Side chains at the interface of a minibinder and a CapR homology domain protein

The target is a CapR homology domain-containing protein from Vibrio cholerae, or possibly one domain of it: MKITRLQREFIGEQFHTPKGGTLTVTGITDQTSGRNAVFTLECSICSVDEVLFPDGFASTKSNLVCNQRVPCPCSGRYKYSPNQYHILVQRNCVQKGYTLLEFGAESGEWFGASKTPITLLNPKTGRTWTTTVYGFLNT

The site spans helix, strands and loops, mixing acidic, polar and nonpolar side chains. A 66-residue minibinder faces it with two helices, and its starting sequence is our first baseline: QQEKKGKGSPKTRRKRLAYEMYRAATRLFQKAIRELMKREKPGSESYLAEHAFIKKHYLAFTSLLQ

This is the structural model for those sequences.
Amino acid sequence: MKITRLQREFIGEQFHTPKGGTLTVTGITDQTSGRNAVFTLECSICSVDEVLFPDGFASTKSNLVCNQRVPCPCSGRYKYSPNQYHILVQRNCVQKGYTLLEFGAESGEWFGASKTPITLLNPKTGRTWTTTVYGFLNT
Amino acid sequence: QQEKKGKGSPKTRRKRLAYEMYRAATRLFQKAIRELMKREKPGSESYLAEHAFIKKHYLAFTSLLQ
């Protein structure tokens, strides 16, 4: 893939995040959003988590410069994927001493974090229960 | 992008492999615990010992991926 001089010069640009991190433009993808090239970024806070964010973050120059959008979890509006939610739920279970028995509906369909079920076990008591992804992560 | 593999730097390939291995290990852990529940009553002494053993290996393995 051939990139323009202006695109190449954008690589290395930095932006502040709401949590005091620094986003750095690390490269460009072969994808576009409309007429806009899609760049890759790393966040000094979020990208430390290589398991949760193996591909870093993506945005356009317009969104970063003109619209001041923050493409990483430093923004409260970041949208995790179902796979990222699975990781977050599993980690939360380990931290709280619970075991995740099932993630998601039997169909495999994703209903969003507020509706998608999970099944948990407390191994010390043998209690099992069902809640939602979002409900569990926000307790 | 996570479902479609592209060529990338060695560092990017390592991160994607670690991500996939973490997910596979997590599924195996869940399966092992479900199988344990069929053999031992949750909360019993033998259950807790086996659960802790399985969890220890899961945590040791997943710590290598970061």
């Amino acid at each position: 893939m051939k990139i323009t001089r202006l695109q190449r010069e954008f690589i290395g640009e930095q932006f502040h995040t709401p949590k005091g991190g620094t986003l750095t433009v690390t490269g460009i993808t072969d994808q576009t959003s409309g007429r806009n090239a899609v760049f890759t970024l790393e966040c000094s806070i979020c990208s430390v988590d290589e398991v949760l964010f193996p591909d870093g973050f993506a945005s356009t120059k317009s969104n970063l410069v003109c619209n001041q959008r923050v493409p990483c979890p430093c923004s409260g509006r970041y949208k995790y994927s179902p796979n990222q939610y699975h990781i977050l739920v599993q980690r939360n279970c380990v931290q709280k001493g619970y075991t995740l028995l099932e993630f998601g509906a039997e169909s495999g369909e994703w209903f969003g974090a507020s509706k998608t079920p999970i099944t948990l076990l407390n191994p010390k008591t043998g209690r099992t229960w069902t809640t939602t992804v979002y409900g569990f992560l926000n307790t | 992008q996570q479902e479609k593999k592209g060529k990338g730097s060695p560092k990017t390939r390592r991160k994607r492999l670690a991500y996939e291995m973490y997910r596979a290990a997590t599924r195996l852990f869940q399966k092992a615990i479900r199988e344990l529940m069929k053999r031992e009553k949750p909360g019993s002494e033998s259950y807790l010992a086996e659960h802790a053993f399985i969890k220890k290996h899961y945590l040791a393995f997943t710590s290598l991926l970061q």

All structures and outcomes here are computed rather than measured, with each change in binding reflecting how a model rates that variant's predicted interface. Every mutation is in the binder.

1. Is H51->L an improvement over the baseline? No, it is predicted to bind worse. H51, on the binder's second helix, hydrogen-bonds to target T99 and rests against P123. Leucine cannot make that bond, which may be why the variant has no reliable placement on the target.

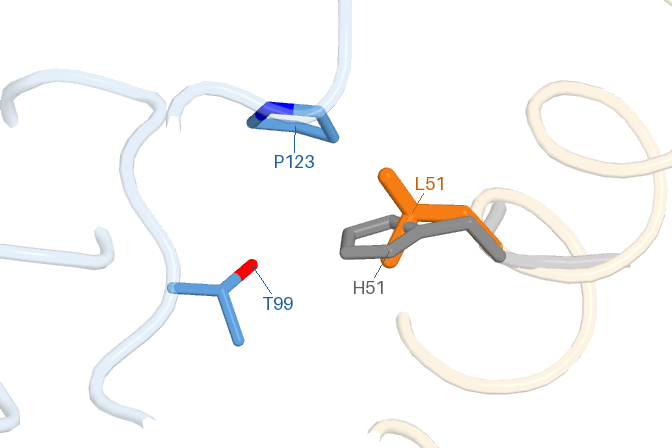
H51->L is overlaid on the earlier design's pose, with the old side chain gray, the new one orange, and target T99 and P123 blue. Dashes in these pictures mark polar contacts in a single prediction; a bond that most other predictions lack is treated as absent in the text.

2. Is I33->M beneficial, detrimental or neutral? Strongly detrimental, by prediction. I33, on the first helix, sits against target T99, and with methionine the binder's position becomes uncertain. A compact, branched side chain probably suits this strand better than a long, flexible one.

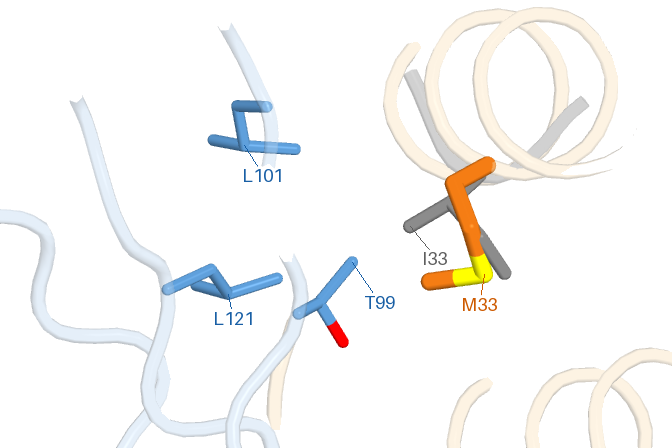
I33->M is shown with target T99, L101 and L121.

3. How would you characterise R14->P/F29->M? Unfavourable: predicted binding suffers. In the first helix, R14 has no steady partner and F29 only grazes target Q90 and T99. The variant cannot be placed with confidence. Proline may disturb the helix, but we cannot separate the two mutations.

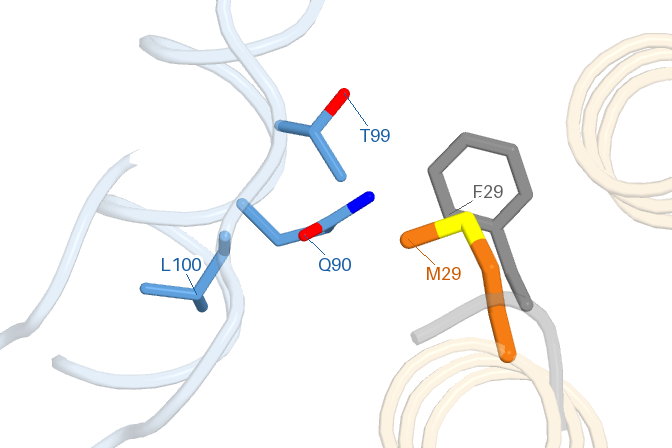
F29->M is shown with target Q90, T99 and L100.

4. Would you expect Y19->A to help the binder engage? No, it is expected to hinder engagement greatly. Y19, on the first helix, lies against target P54 and I87 and hydrogen-bonds to N83. Alanine's lone methyl group probably offers this patch too little, and no dependable complex emerges.

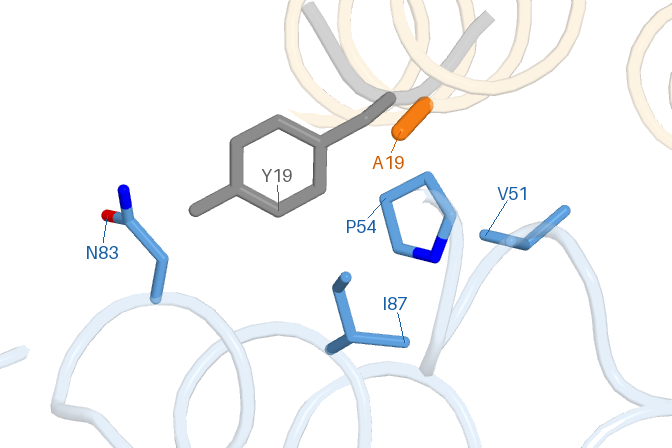
Y19->A is shown with target V51, P54, N83 and I87.

5. How would binding shift with R16->Y? It is predicted to weaken sharply. R16, on the first helix, forms a salt bridge with target D55. Tyrosine has no positive charge to offer that acidic loop residue, a plausible reason why the binding arrangement becomes unclear.

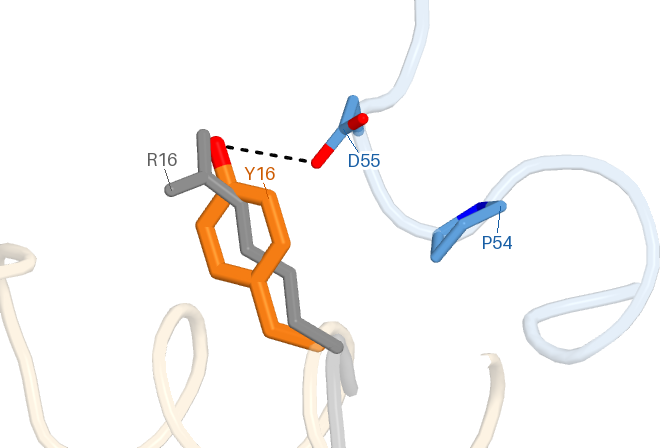
R16->Y is shown with target P54 and D55.

6. Is binding worse or better with T26->N? Worse, in the model. T26, on the first helix, nestles against target Q90, whereas the variant has no trustworthy pose. Asparagine lacks threonine's methyl group and is more polar, so it may fit this spot less well.

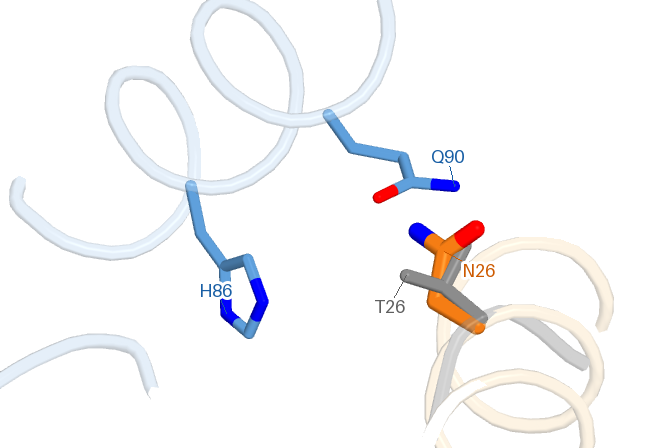
T26->N is overlaid on the earlier design's pose beside target H86 and Q90.

7. Does Y47->F improve on the baseline? Yes, the predicted improvement is large. On the second helix, Y47 touches target P123, while F47 reaches both P123 and L121. Removing the hydroxyl probably lets the ring settle onto this nonpolar patch. Binder F29 also gains contact with target T99, and binder L48 with target P123. This variant becomes the baseline.

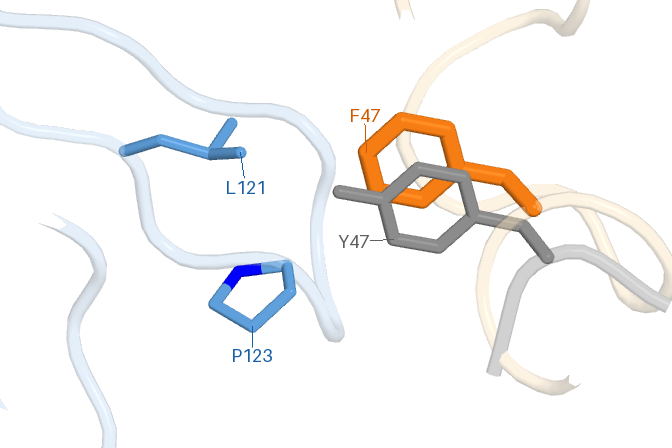
Y47->F is shown with target L121 and P123.

8. Which word fits Q1->N/H51->L: beneficial, detrimental or neutral? Detrimental, with a large predicted loss. Q1, at the binder's tip, has no lasting contact, while leucine again removes the hydrogen bond to target T99, and the pose is uncertain. Step 1 makes H51->L the likelier cause, though Q1->N is not tested alone.

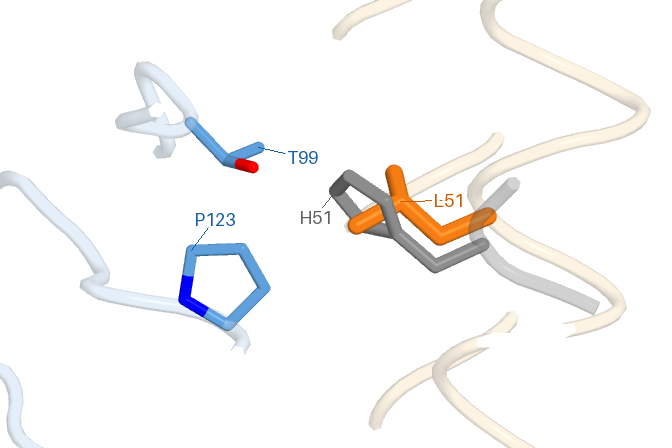
H51->L is shown with target T99 and P123.

9. What is the effect of Y22->F? Very unfavourable: computed binding falls steeply. Both rings, on the first helix, lie against target V51 and I87, although binder R34 loses its packing against target L101. These contacts do not explain so large a drop. Evidently, removing a tyrosine hydroxyl has different consequences at different positions.

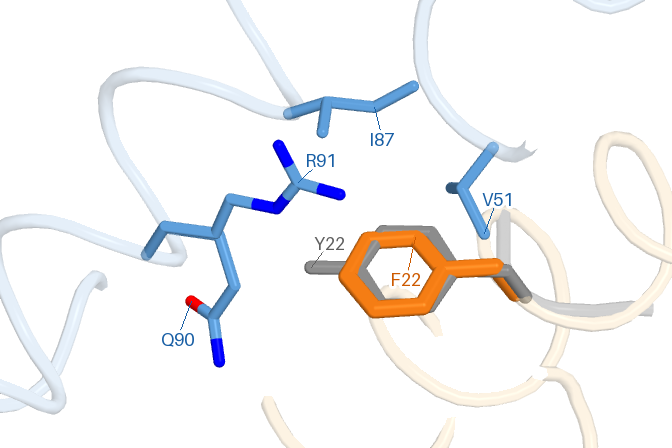
Y22->F is shown with target V51, I87, Q90 and R91.

10. Should F29->I/Q30->I help engagement? No, it is predicted to hinder it badly. On the first helix, I29 gives up the ring's contact with target T99 and only brushes Q90. I30 keeps target L100 and adds L101, but loses glutamine's hydrogen bond to H86. Either loss could matter, and the added nonpolar contact apparently does not compensate.

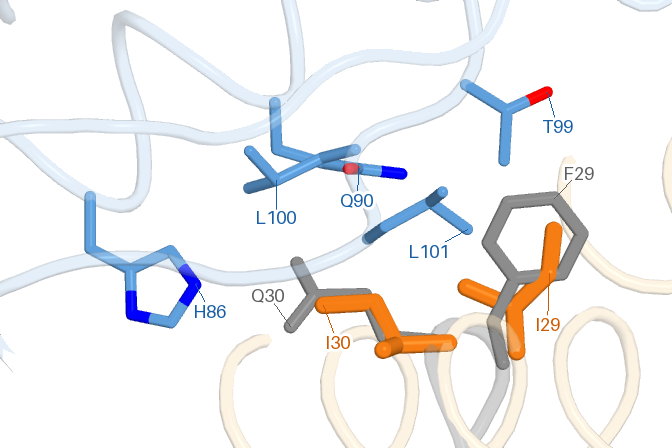
F29->I/Q30->I is shown with target H86, Q90, T99, L100 and L101.

11. Which way would binding move with H51->G? It would weaken greatly, the model predicts. Glycine leaves no side chain to bond with target T99 or cover P123, and it may also loosen the second helix. As with leucine here, the binder's placement is unreliable.

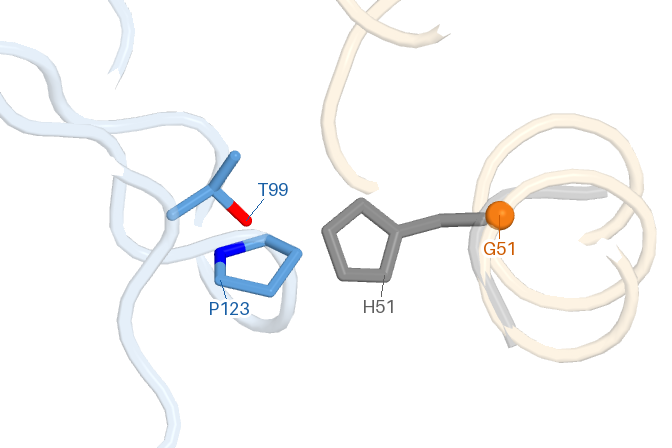
H51->G is shown with target T99 and P123.

12. Is binding worse or better with R16->A/T26->K? Far worse, by prediction. Alanine removes the salt bridge to target D55, while lysine puts a long, charged chain where threonine meets target Q90. No clear pose results. Both positions are sensitive in earlier steps, so either mutation could be responsible.

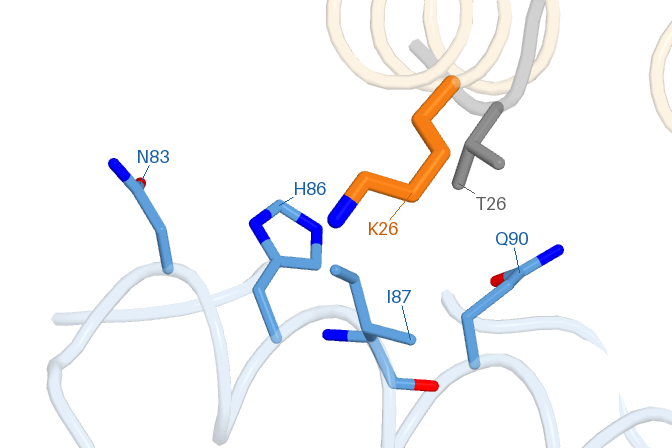
T26->K is shown with target N83, H86, I87 and Q90.

13. Is K15->R/L48->K an improvement over the baseline? Yes, a predicted improvement. On the first helix, R15 keeps lysine's salt bridges to target E42 and E50 and its packing against E50 and P54. On the second, K48 stays against target K124 but loses P123. Arginine's broad charged group may suit the acidic patch, but the contacts show no obvious gain and neither mutation is isolated. Both join the baseline.

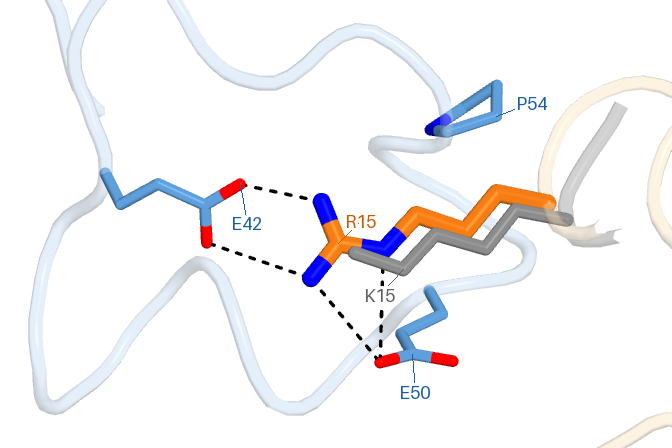
K15->R is shown with target E42, E50 and P54.

14. Would you call R23->L beneficial, detrimental or neutral? Beneficial, as modelled. R23, on the first helix, touches and hydrogen-bonds to target N83. Leucine still touches N83 and adds nonpolar I87, while binder R27 takes over the hydrogen bonding. The gain plausibly comes from adding hydrophobic contact while N83 keeps a partner. L23 is carried forward.

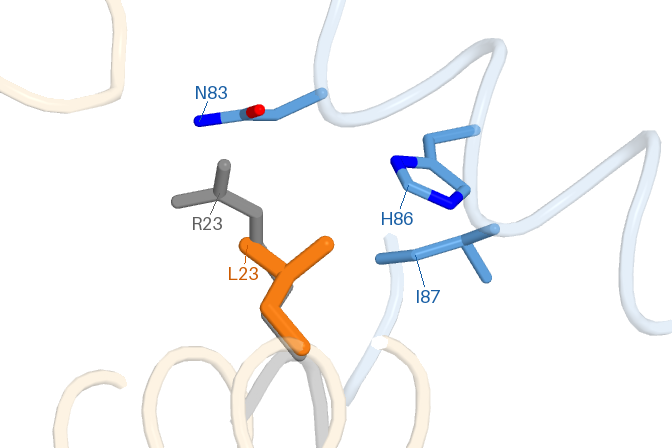
R23->L is shown with target N83, H86 and I87.

15. Would you expect Y19->T/Y58->H to help? No, predicted engagement is about the same. T19 keeps target P54 and trades I87 for V51, also hydrogen-bonding to its backbone, which alanine's side chain cannot do. On the second helix, H58 retains the hydrogen bond to target Q90 but not the packing. Binder L23 and Q30 gain contacts with target H86 and L101 respectively, while binder R27 and Q30 lose hydrogen bonds to target N83 and Q90. Gains and losses may cancel, and the baseline stays.

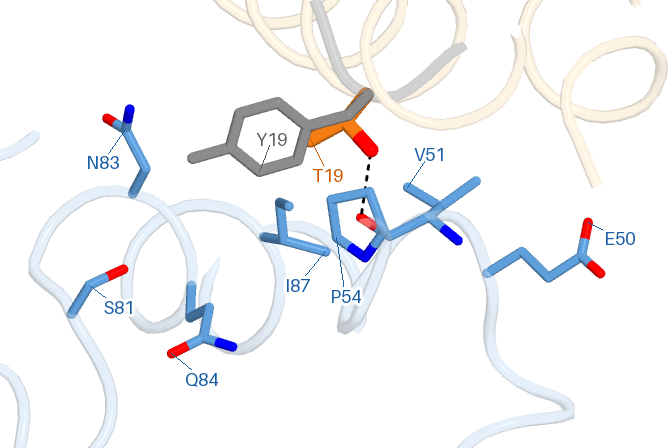
Y19->T is shown with target residues including V51, P54, N83 and I87.

16. How would binding shift with L23->H/Q66->L? It is expected to weaken severely. H23 touches target H86 as well as N83 and I87, but binder R27 loses its bond to N83. At the binder's end, L66 rests on target V51, which glutamine only skims. A polar ring may suit I87 poorly, though the blame cannot be assigned to either mutation alone.

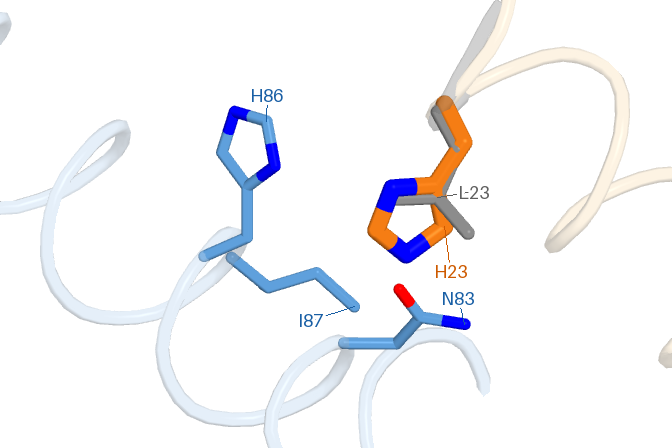
L23->H is shown with target N83, H86 and I87.

The best design comes from step 14, carries K15->R/R23->L/Y47->F/L48->K, and is predicted to bind far better than the start: QQEKKGKGSPKTRRRRLAYEMYLAATRLFQKAIRELMKREKPGSESFKAEHAFIKKHYLAFTSLLQ

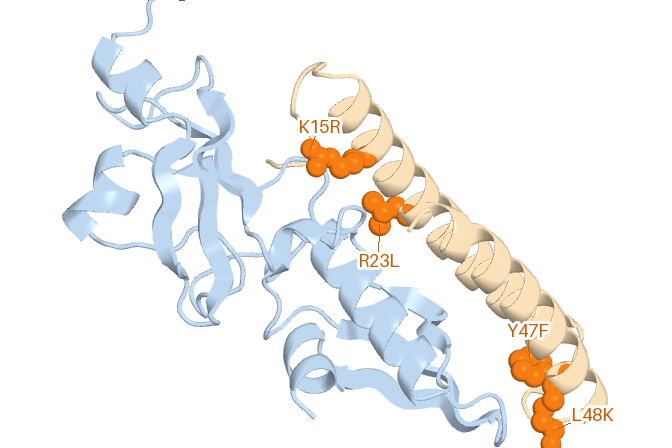
The final complex shows the target in pale blue and the binder in pale orange, with side chains that differ from the start as orange spheres.

So what does this target want from a binder? Along the first helix, the predictions favour positive side chains at 15 and 16, facing target E42, E50 and D55, and tyrosine at 22 and leucine at 23 against target I87. They favour threonine at 26, isoleucine at 33, and keeping the F29 and Q30 pair. Binder position 19 appears to need more than alanine: tyrosine serves, and threonine is tolerated alongside H58.

On the second helix, they favour phenylalanine at 47 against target L121 and P123, and histidine at 51 bonding to target T99. R15 and K48 are supported only as a pair. The predictions argue against removing the charge at 16, putting leucine or glycine at 51, or dropping the hydroxyl at 22, and they warn against assuming that an extra contact means better binding.